Q: Which surface of bacterial large ribosomal subunit protein uL22 does this antibody cover?

A: It covers a helical face, nearby loops and residues from both ends of the chain. The surface is highly charged, with acids set among arginines and lysines and a small greasy patch between them. Every structure and every effect on binding described here is a model's computation; none has been measured.

Q: Here are the sequences. The target, uL22: MEARAITRFVRLSPRKARLVADQVRGKRVEDALNILKFVPKRSASILAKTLRSAVANAEATQSVDVDRLYVKRITVDEGGMWKRFMPRAMGRATRVRKRLSHITVVVDEKE
The starting antibody, heavy chain (HC) then light chain (LC): VH: EVQLVESGGGLVQPGGSLRLSCAASGYTNNIYTIHWVRQAPGKGLEWVARVFALTNSVSYNQKFKGRFTLSVDNSKNTAYLQMNSLRAEDTAVYYCARISEDWWGQGTLVTVSS VL: DIQMTQSPSSLSASVGDRVTITCRSSQSLISSNGRNYLHWYQQKPGKAPKLLIYTASKLQSGVPSRFSGSGSGTDFTLTISSLQPEDFATYFCSQDLGNKYTFGQGTKVEIK

The two are predicted to dock like this:
Amino acid sequence: MEARAITRFVRLSPRKARLVADQVRGKRVEDALNILKFVPKRSASILAKTLRSAVANAEATQSVDVDRLYVKRITVDEGGMWKRFMPRAMGRATRVRKRLSHITVVVDEKE
Amino acid sequence: EVQLVESGGGLVQPGGSLRLSCAASGYTNNIYTIHWVRQAPGKGLEWVARVFALTNSVSYNQKFKGRFTLSVDNSKNTAYLQMNSLRAEDTAVYYCARISEDWWGQGTLVTVSS
Amino acid sequence: DIQMTQSPSSLSASVGDRVTITCRSSQSLISSNGRNYLHWYQQKPGKAPKLLIYTASKLQSGVPSRFSGSGSGTDFTLTISSLQPEDFATYFCSQDLGNKYTFGQGTKVEIK
């Protein structure tokens, strides 16, 4: 039985995060983590953390052999926008929009 | 590439203690399970315990709970089996293994004798 | 607390014989994902065990096709279709349902 983890409302561009996700989709979990370790992007660290959570969830259910896990599915969905104010001179502030992402990682045993 | 090397076996008197080590070389993260399995001379295989390194989750064969303690030091990629209150019937070859990878060490002999 | 019982404890056979070994568990080995967590190992004297069959019926990489596994739930069979000289060894079944492993007592296959 597959296991998953979701990290929601992450301050990451979905496009940039998907590029990193594509590098690890279908890989054994060990290989995926080694790839992510050498990607110098914040998205890689968040993907790695989400992947570790999916593996921990798999171990907790005792429904799969954690030593045989691979990244079955990994998706990055748009999570809307996060708004914040940026102070400017003369007491004014402007709104700055930041894109949010939802990252889903699914692991399962390879057949 | 990955190798498992057991060490720490030897001769010990009844009631004594030993700590076995299982060093995993060529390994770079903590997503693995280490098992200890023993085999008394001329006898079958007996599972002792397992640890999942990521969470430090340990499962024991109830026969050994209280006398044997399994742990992992992720900074050294080494699992330790602490064996206390040893008895003659604990005499066996002790293997460490990543069983799902079918990766077994060569075993280390523990002899409990006066 | 799953007990594993193999039958027979030993057997004698000739090269070319069909050999069957059975393994019975005290409770079902089917997990929630529908897989049977039952495995078969071969062990030669002085050597660590070697995996032959995993999840009841799947052949491990590098294992000859003369080895096969069958069964489900509580009753499992390892079959060697035509025994070869290198197959004289001891065979164990094992289970790993629920984070615990249990081995059967073993079946020694000897040359007649």
């Amino acid at each position: 039985m597959e296991a998953r983890a979701i990290t929601r409302f992450v301050r990451l561009s979905p496009r940039k995060a998907r590029l990193v996700a594509d590098q690890v989709r279908g890989k054994r979990v060990e290989d995926a983590l080694n790839i992510l370790k050498f990607v110098p992007k914040r998205s890689a660290s968040i993907l790695a953390k989400t992947l570790r959570s999916a593996v921990a969830n798999a171990e907790a259910t005792q429904s799969v052999d954690v030593d045989r896990l691979y990244v079955k599915r990994i998706t990055v969905d748009e999570g809307g926008m996060w708004k914040r104010f940026m102070p400017r001179a003369m007491g004014r502030a402007t709104r700055v929009r930041k894109r949010l992402s939802h990252i889903t990682v699914v692991v399962d045993e390879k057949e | 590439e990955v190798q498992l090397v057991e060490s720490g076996g030897g001769l010990v008197q009844p009631g004594g203690s030993l700590r076995l080590s299982c060093a995993a070389s060529g390994y770079t993260n903590n997503i693995y399970t280490i098992h200890w399995v023993r085999q008394a001379p001329g006898k079958g295989l007996e599972w002792v315990a397992r640890v999942f390194a990521l969470t430090n989750s340990v499962s024991y064969n109830q026969k050994f709970k209280g006398r044997f303690t399994l742990s992992v030091d992720n900074s050294k990629n080494t699992a330790y089996l602490q064996m206390n209150s040893l008895r003659a019937e604990d005499t066996a070859v002790y293997y460490c293994a990543r069983i799902s990878e079918d990766w077994w060490g060569q075993g280390t002999l523990v002899t409990v004798s006066s | 607390d799953i007990q594993m019982t193999q039958s027979p404890s030993s057997l004698s056979a000739s090269v070319g014989d069909r050999v069957t070994i059975t393994c019975r568990s005290s409770q079902s080995l089917i997990s929630s994902n529908g897989r049977n967590y039952l495995h078969w190992y071969q062990q030669k004297p002085g050597k660590a065990p070697k995996l032959l069959i995993y999840t009841a019926s799947k052949l491990q990489s590098g294992v000859p096709s003369r080895f096969s596994g069958s069964g489900s739930g509580t009753d499992f069979t390892l079959t060697i279709s035509s025994l070869q000289p290198e197959d004289f060894a001891t065979y164990f079944c094992s289970q790993d349902l629920g984070n615990k492993y249990t081995f059967g007592q073993g079946t020694k296959v000897e040359i007649k």
How does it hold on?

A: Numbering is sequential along each chain. In the model, HC R50 and R98 form salt bridges with target E59 and E30, and HC E101 pairs with target R28. HC F52 packs on V55, E59 and V66. On the light chain, R35 and K58 reach the acidic tail at E109 and E111, while N99 packs on Q62. This design is the first incumbent.

Q: Does the double mutation HC Y27R/LC Y37W strengthen or weaken the complex with the target? In CDR-H1, Y27 packs on target E30; in CDR-L1, Y37 only grazes S63 and E109.

A: It weakens it, by a large predicted margin, and the incumbent stays. The model finds no trustworthy placement for the new side chains. An arginine near E30 should suit its charge, so the contacts leave this result unexplained, and the two mutations are not separated.

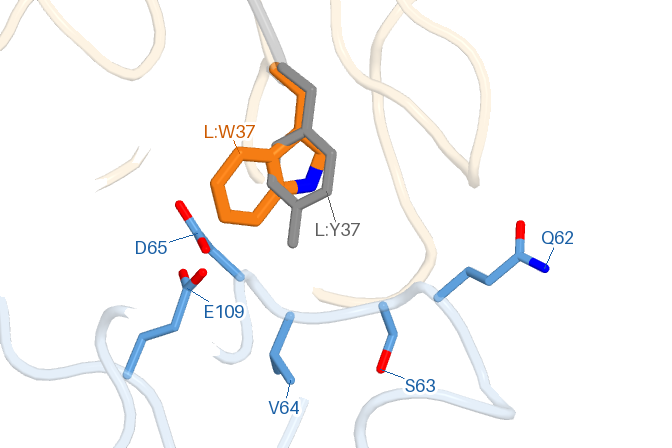
LC Y37W laid onto the earlier design's pose, near target Q62, S63, V64, D65 and E109, with the old side chain gray, the new one orange and the target's residues blue. In every panel, a dashed line is a polar contact in that particular model; only those that persist from model to model count as bonds in the text.

Q: Suppose HC T33E and LC R35N/Y54E/N99K were introduced into the incumbent. What would happen to its binding? T33, in CDR-H1, hydrogen-bonds to target D67 through both backbone and side chain. R35 (CDR-L1) pairs with E109, framework Y54 skims R68 and E111, and N99 (CDR-L3) packs on Q62.

A: It would probably weaken severely, so the incumbent is kept. No reliable contacts can be read for the variant. One likely contributor is T33E, which sets an acid against the acid D67, but four mutations share the result.

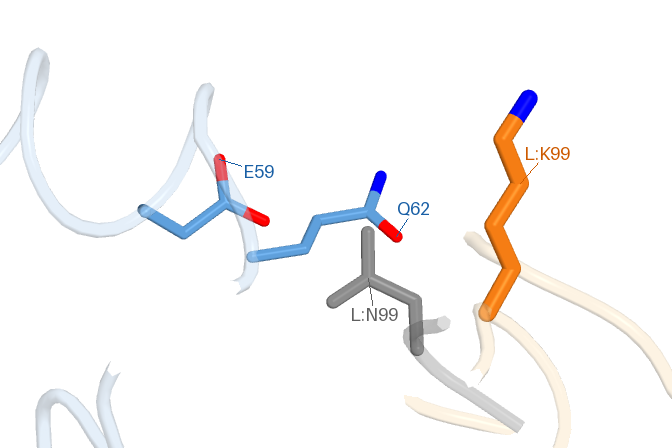
LC N99K laid onto the earlier design's pose, with target E59 and Q62.

Q: real talk, is HC Y27L alone bad news for binding? It replaces the CDR-H1 tyrosine that packs on target E30.

A: No, it's neutral news: predicted binding hardly moves, and the incumbent stays. The leucine merely brushes E30. The tyrosine's packing there probably contributes little.

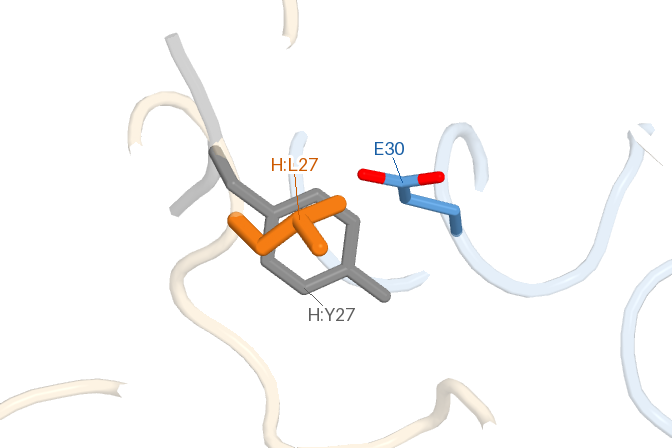
HC Y27L beside target E30.

Q: I was wondering whether you might tell me if HC R50E/R98Y with LC Y37F/Y54S makes the incumbent a weaker binder of the target. R50 (CDR-H2) pairs with E59. R98 (CDR-H3) pairs with E30, though it also sits near the like-charged R28. LC Y37 and Y54 make only light contact.

A: Yes, a much weaker binder is predicted, and the incumbent holds. The model cannot place the new side chains dependably. R50E probably hurts by facing E59 with a matching negative charge, though the design doesn't isolate it.

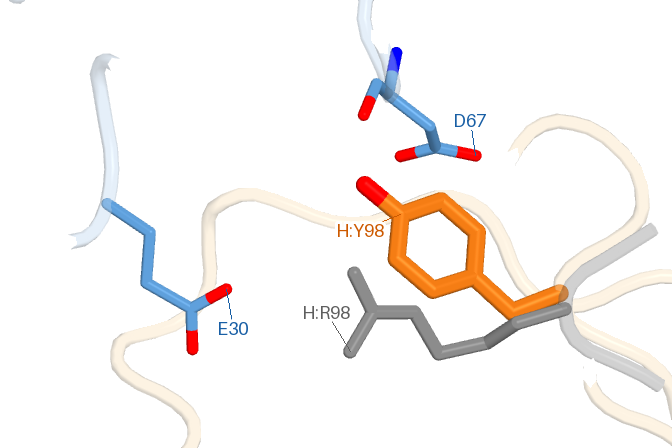
HC R98Y laid onto the earlier design's pose, with target E30 and D67.

Q: Does HC E101L with LC R35F/G98N/N99H strengthen or weaken the complex with the target? E101, in CDR-H3, pairs with target R28. R35 pairs with E109, while G98 and N99, both in CDR-L3, lie against Q62.

A: It is predicted to weaken it greatly, so nothing carries forward. The altered contacts can't be read with confidence. Two of the mutations, E101L and R35F, remove charges that had opposite partners, a plausible but unseparated cause.

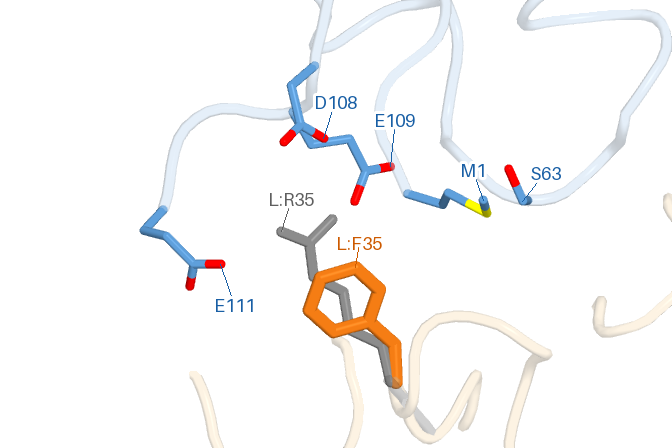
LC R35F laid onto the earlier design's pose, with target M1, S63, D108, E109 and E111.

Q: Suppose LC Y54W were introduced into the incumbent. What would happen to its binding? This framework tyrosine lightly touches target R68 and E111.

A: Probably little change at all, and the incumbent remains. The tryptophan does pack on R68 and E111, and HC T28 gains a hydrogen bond to K37. The larger ring seems to add contact at a spot that matters little.

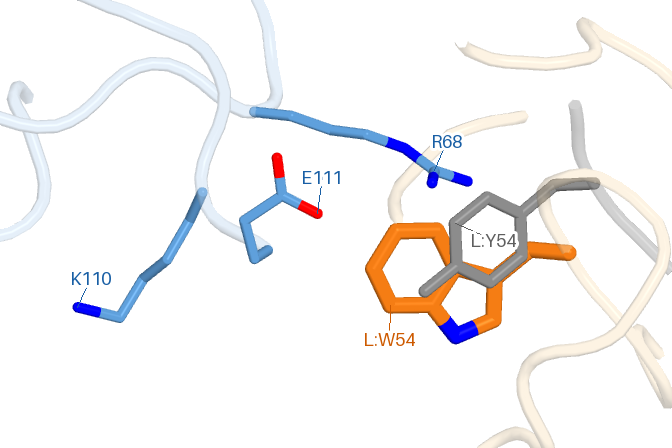
LC Y54W with target R68, K110 and E111.

Q: real talk, is HC R98A/LC S32N bad news for binding? R98 forms the salt bridge with target E30 from CDR-H3; S32, in CDR-L1, just reaches M1.

A: Yes, predicted binding suffers badly, and the incumbent stays. The model offers no dependable view of the new contacts. Alanine cannot replace arginine's charge opposite E30, which probably matters, although S32N came along too.

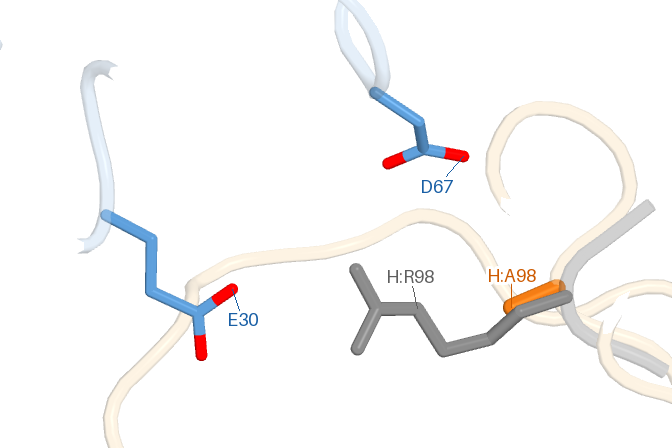
HC R98A laid onto the earlier design's pose, with target E30 and D67.

Q: I was wondering whether you might tell me if LC D96N makes the incumbent a weaker binder of the target. D96, in CDR-L3, sits close to target D65, acid against acid.

A: Not weaker; stronger, in fact, by prediction, and D96N becomes the new incumbent. The asparagine hydrogen-bonds to D65. On the heavy chain, N30, T33 and H35 gain hydrogen bonds to N34, E30 and D67 respectively. Removing the repulsion between two acids is the likely reason.

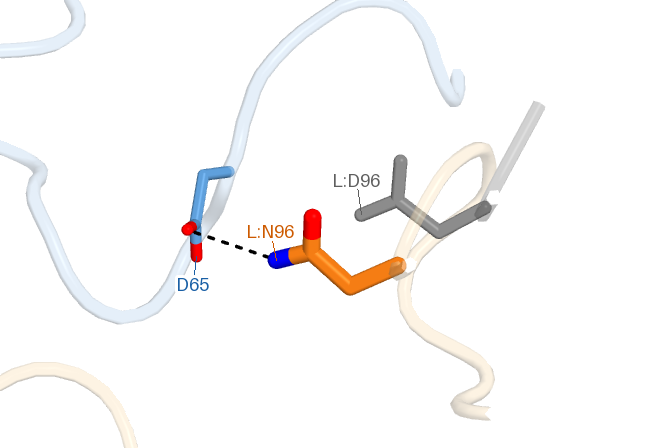
LC D96N facing target D65.

Q: Does HC I99L with LC R35L/Y37R/N96Y strengthen or weaken the complex with the target? HC I99 (CDR-H3) has no steady target contact. R35 now pairs with E109 and E111; Y37 packs on V64 and E109 and hydrogen-bonds to E109 and the backbone of D65. N96 is the asparagine just adopted.

A: It strengthens it, according to the model, and all four mutations carry forward. R37 pairs with E109 and hydrogen-bonds to the backbone of S63, L35 still packs on E109, and Y96 packs on D65. HC L99 stays out of contact, and the pose shifts. Moving the positive charge from position 35 to 37 may suit E109, but no single mutation can claim the gain.

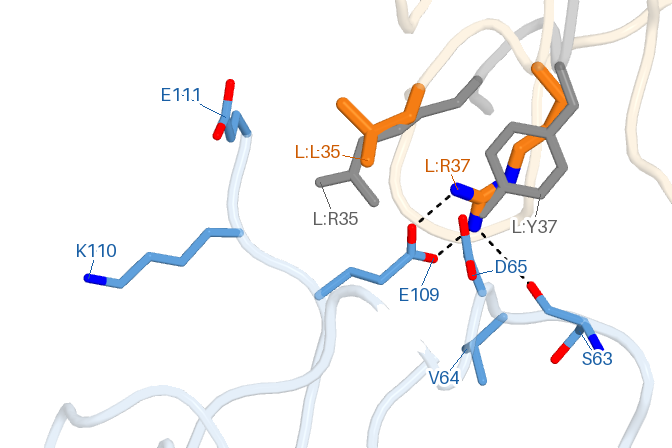
LC Y37R and R35L with target S63, V64, D65, E109, K110 and E111.

Q: Suppose HC N29G were introduced into the incumbent. What would happen to its binding? N29, in CDR-H1, packs on target L33 and hydrogen-bonds to N34 and R52.

A: It would probably weaken, and the incumbent is retained. G29 scarcely meets N34. HC Y32 picks up contacts with V29, E30 and V66, but I31 loses its packing on L33 and V55. Glycine has no side chain to replace the asparagine's polar contacts, the likeliest reason.

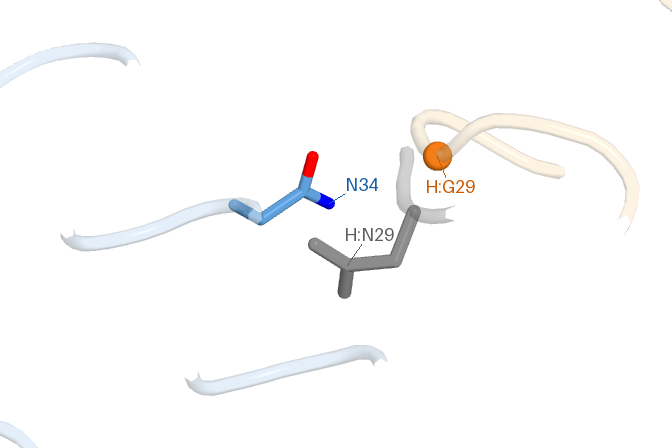
HC N29G near target N34, with the old binder laid onto the new pose.

Q: real talk, is LC Y54W bad news for binding in this newer incumbent? Y54 now packs on target R68.

A: No, it's neutral news again: the model expects about equal binding, and the incumbent stays. W54 packs on R68 just as the tyrosine did. Either aromatic ring apparently serves here.

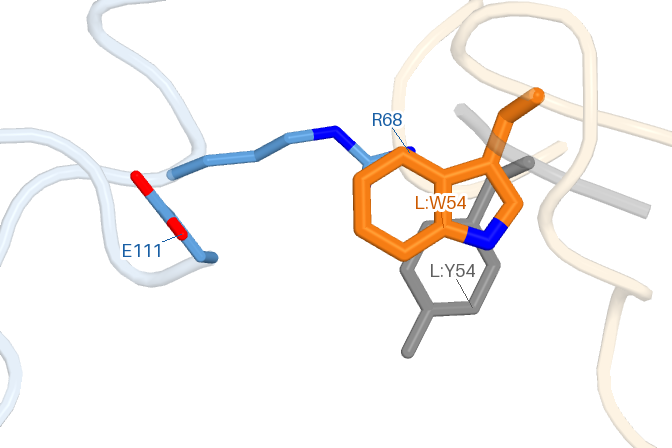
LC Y54W with target R68 and E111.

Q: I was wondering whether you might tell me if HC I31M/L54I makes the incumbent a weaker binder of the target. I31 (CDR-H1) packs on target L33 and V55; L54 (CDR-H2) packs on R52 and A56.

A: Yes, a weaker binder is predicted, so the incumbent holds. I54 packs on L33 and V55, but M31 only grazes E30, and T33 loses its backbone hydrogen bond to D67 as the pose shifts. The loss of I31's greasy contacts may be to blame, though the pair was tested together.

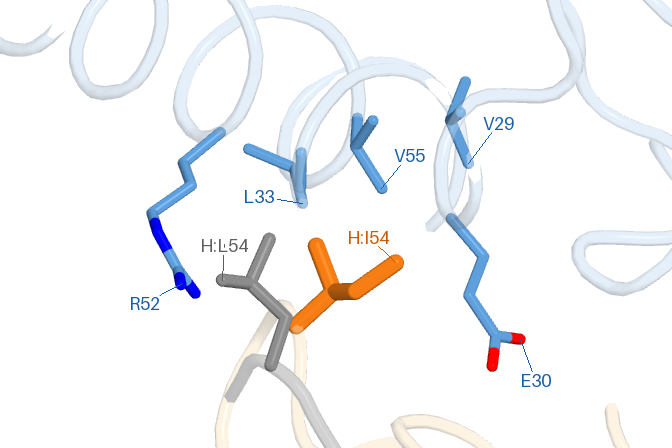
HC L54I with target V29, E30, L33, R52 and V55, the old binder laid onto the new pose.

Q: Does HC S57R strengthen or weaken the complex with the target? S57, in CDR-H2, hydrogen-bonds to target E59.

A: It does neither, as far as the model can tell, and the incumbent remains. R57 packs on E59 and forms a salt bridge with it. R50 already supplies positive charge there, so a second arginine may be redundant.

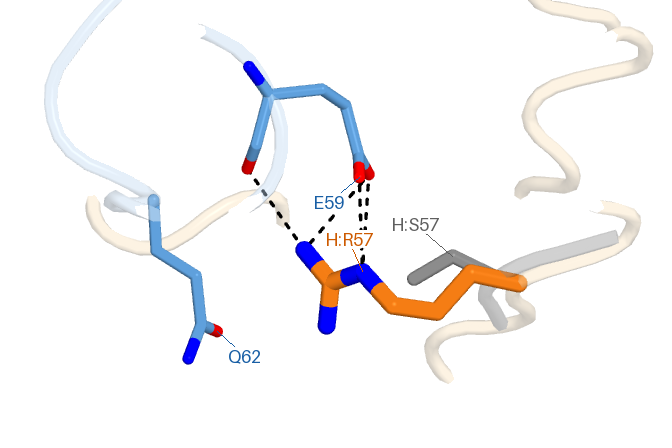
HC S57R with target E59 and Q62.

Q: Suppose HC T33H/LC R37A were introduced into the incumbent. What would happen to its binding? T33 hydrogen-bonds to and packs on target D67; R37 pairs with E109 and hydrogen-bonds to the backbone of S63.

A: It would likely weaken a great deal, and the incumbent stays. H33 still packs on D67 and hydrogen-bonds to E30, but A37 has no lasting contact. HC I31 also loses its packing on L33 and V55. Losing the charge opposite E109 is a plausible cause, not separable from T33H.

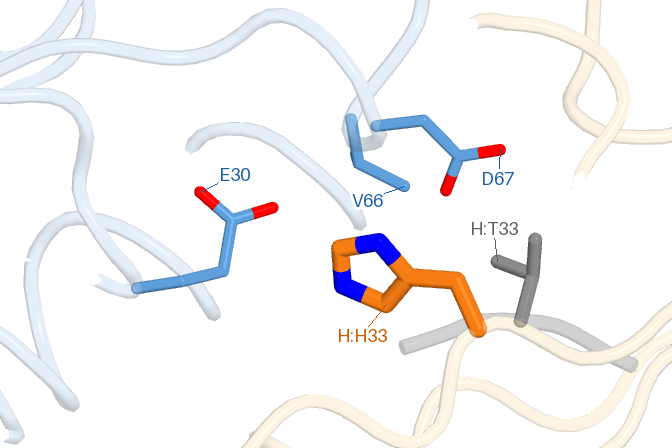
HC T33H with target E30, V66 and D67.

Q: real talk, is HC N30E/Y32L bad news for binding? Both sit in CDR-H1, where N30 skims target R52 and Y32 skims D67.

A: No, good news: predicted binding rises, and both mutations enter the new incumbent. HC E30 forms a salt bridge with target R52. HC L32 packs on target V29 and E30, and its backbone hydrogen-bonds to E30. HC N29 turns to E30, while I31 loses its packing on L33 and V55. The new opposite-charge pair with R52 probably helps, but the share due to Y32L is unknown.

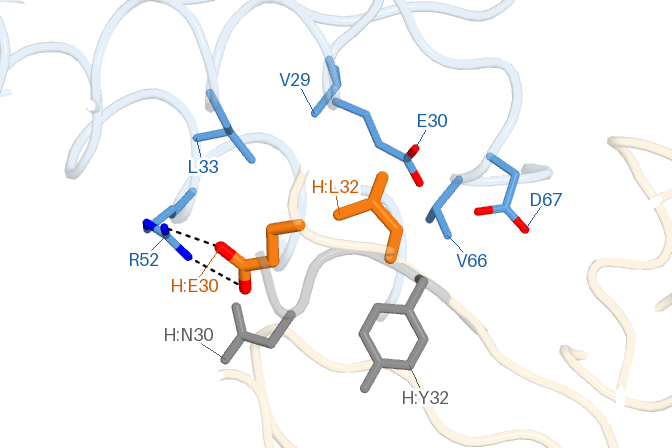
HC Y32L and N30E with target V29, E30, L33, R52, V66 and D67.

Q: I was wondering whether you might tell me if HC E30D makes the incumbent a weaker binder of the target. The glutamate pairs with target R52.

A: Not weaker, just equivalent, by prediction; the incumbent is unchanged. The aspartate pairs with K37 instead, while HC L32 loses its packing on V29. With two basic residues nearby, either acid can probably find a partner.

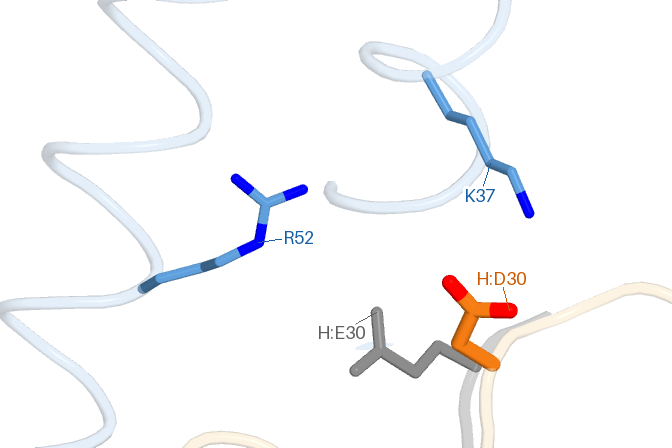
HC E30D with target K37 and R52.

Q: Does HC T28A/R50P/S57T with LC N99D strengthen or weaken the complex with the target? R50 pairs with target E59, and N99 hydrogen-bonds to E59's side chain and backbone while packing on Q62. T28 and S57 make slight contact.

A: It weakens it heavily in the model's estimate, and the incumbent stays. The new contacts can't be resolved. R50P removes a positive charge facing E59 and N99D adds a negative one, a likely but shared cause.

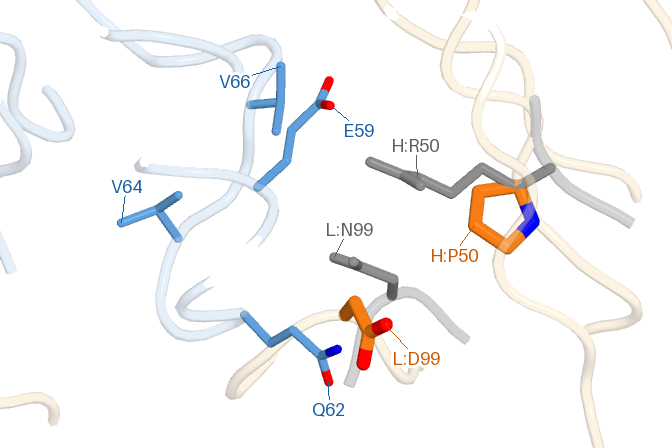
LC N99D and HC R50P with target E59, Q62, V64 and V66.

Q: Suppose LC L35Q were introduced into the incumbent. What would happen to its binding? L35, in CDR-L1, grazes target E109 and E111.

A: Probably little change at all, so the incumbent stands. Q35 skims E109, K110 and E111, and LC K58 gains a hydrogen bond to the backbone of E111. With such light contact, greasy or polar seems to matter little here.

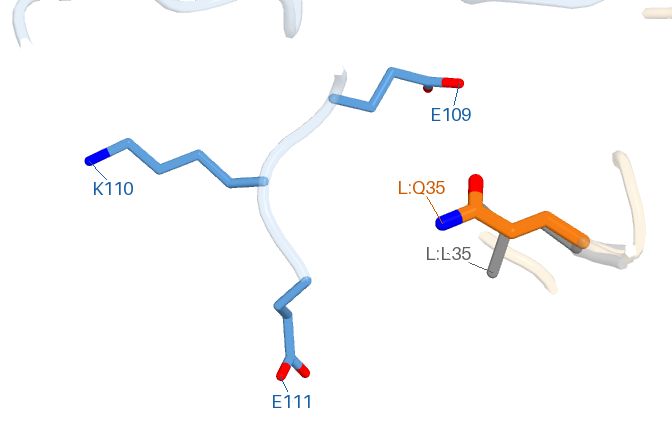
LC L35Q with target E109, K110 and E111.

Q: Which design is best overall, then?

A: The incumbent that took in HC N30E/Y32L. It differs from the start by HC N30E, Y32L and I99L and LC R35L, Y37R and D96Y, and is predicted to bind far better. Its sequence: VH: EVQLVESGGGLVQPGGSLRLSCAASGYTNEILTIHWVRQAPGKGLEWVARVFALTNSVSYNQKFKGRFTLSVDNSKNTAYLQMNSLRAEDTAVYYCARLSEDWWGQGTLVTVSS VL: DIQMTQSPSSLSASVGDRVTITCRSSQSLISSNGLNRLHWYQQKPGKAPKLLIYTASKLQSGVPSRFSGSGSGTDFTLTISSLQPEDFATYFCSQYLGNKYTFGQGTKVEIK

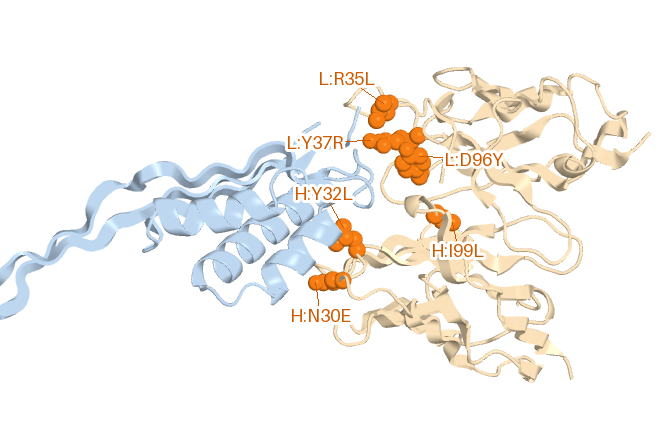
The whole final complex, with the target pale blue, the binder pale orange and the side chains that differ from the start shown as orange spheres.

Q: What does this target want from a binder?

A: Above all, the predictions favor charges that answer its own. They favor arginine at HC 50 and 98, facing E59 and E30, and an acid at HC 101, facing R28. Changes at these positions appear only in designs that fall far behind, always alongside other mutations. At HC 30, glutamate and aspartate look interchangeable, with R52 and K37 in reach.

The clearest single lessons are to keep the asparagine at HC 29 and to avoid an acid at LC 96, beside D65. Asparagine works better there, and tyrosine belongs to a stronger combination. Arginine at LC 37 suits E109, again on combined evidence.

Keeping HC T33 and LC N99 also looks prudent, since every design that changes either falls far behind, though never through that change alone. HC I31 and L54 are best left as they are, with the same doubt.

Extra bulk or charge is no guarantee: LC Y54W and HC S57R gain contacts without a predicted benefit. HC 27 and LC 35 tolerate some single changes, so they offer room for other needs.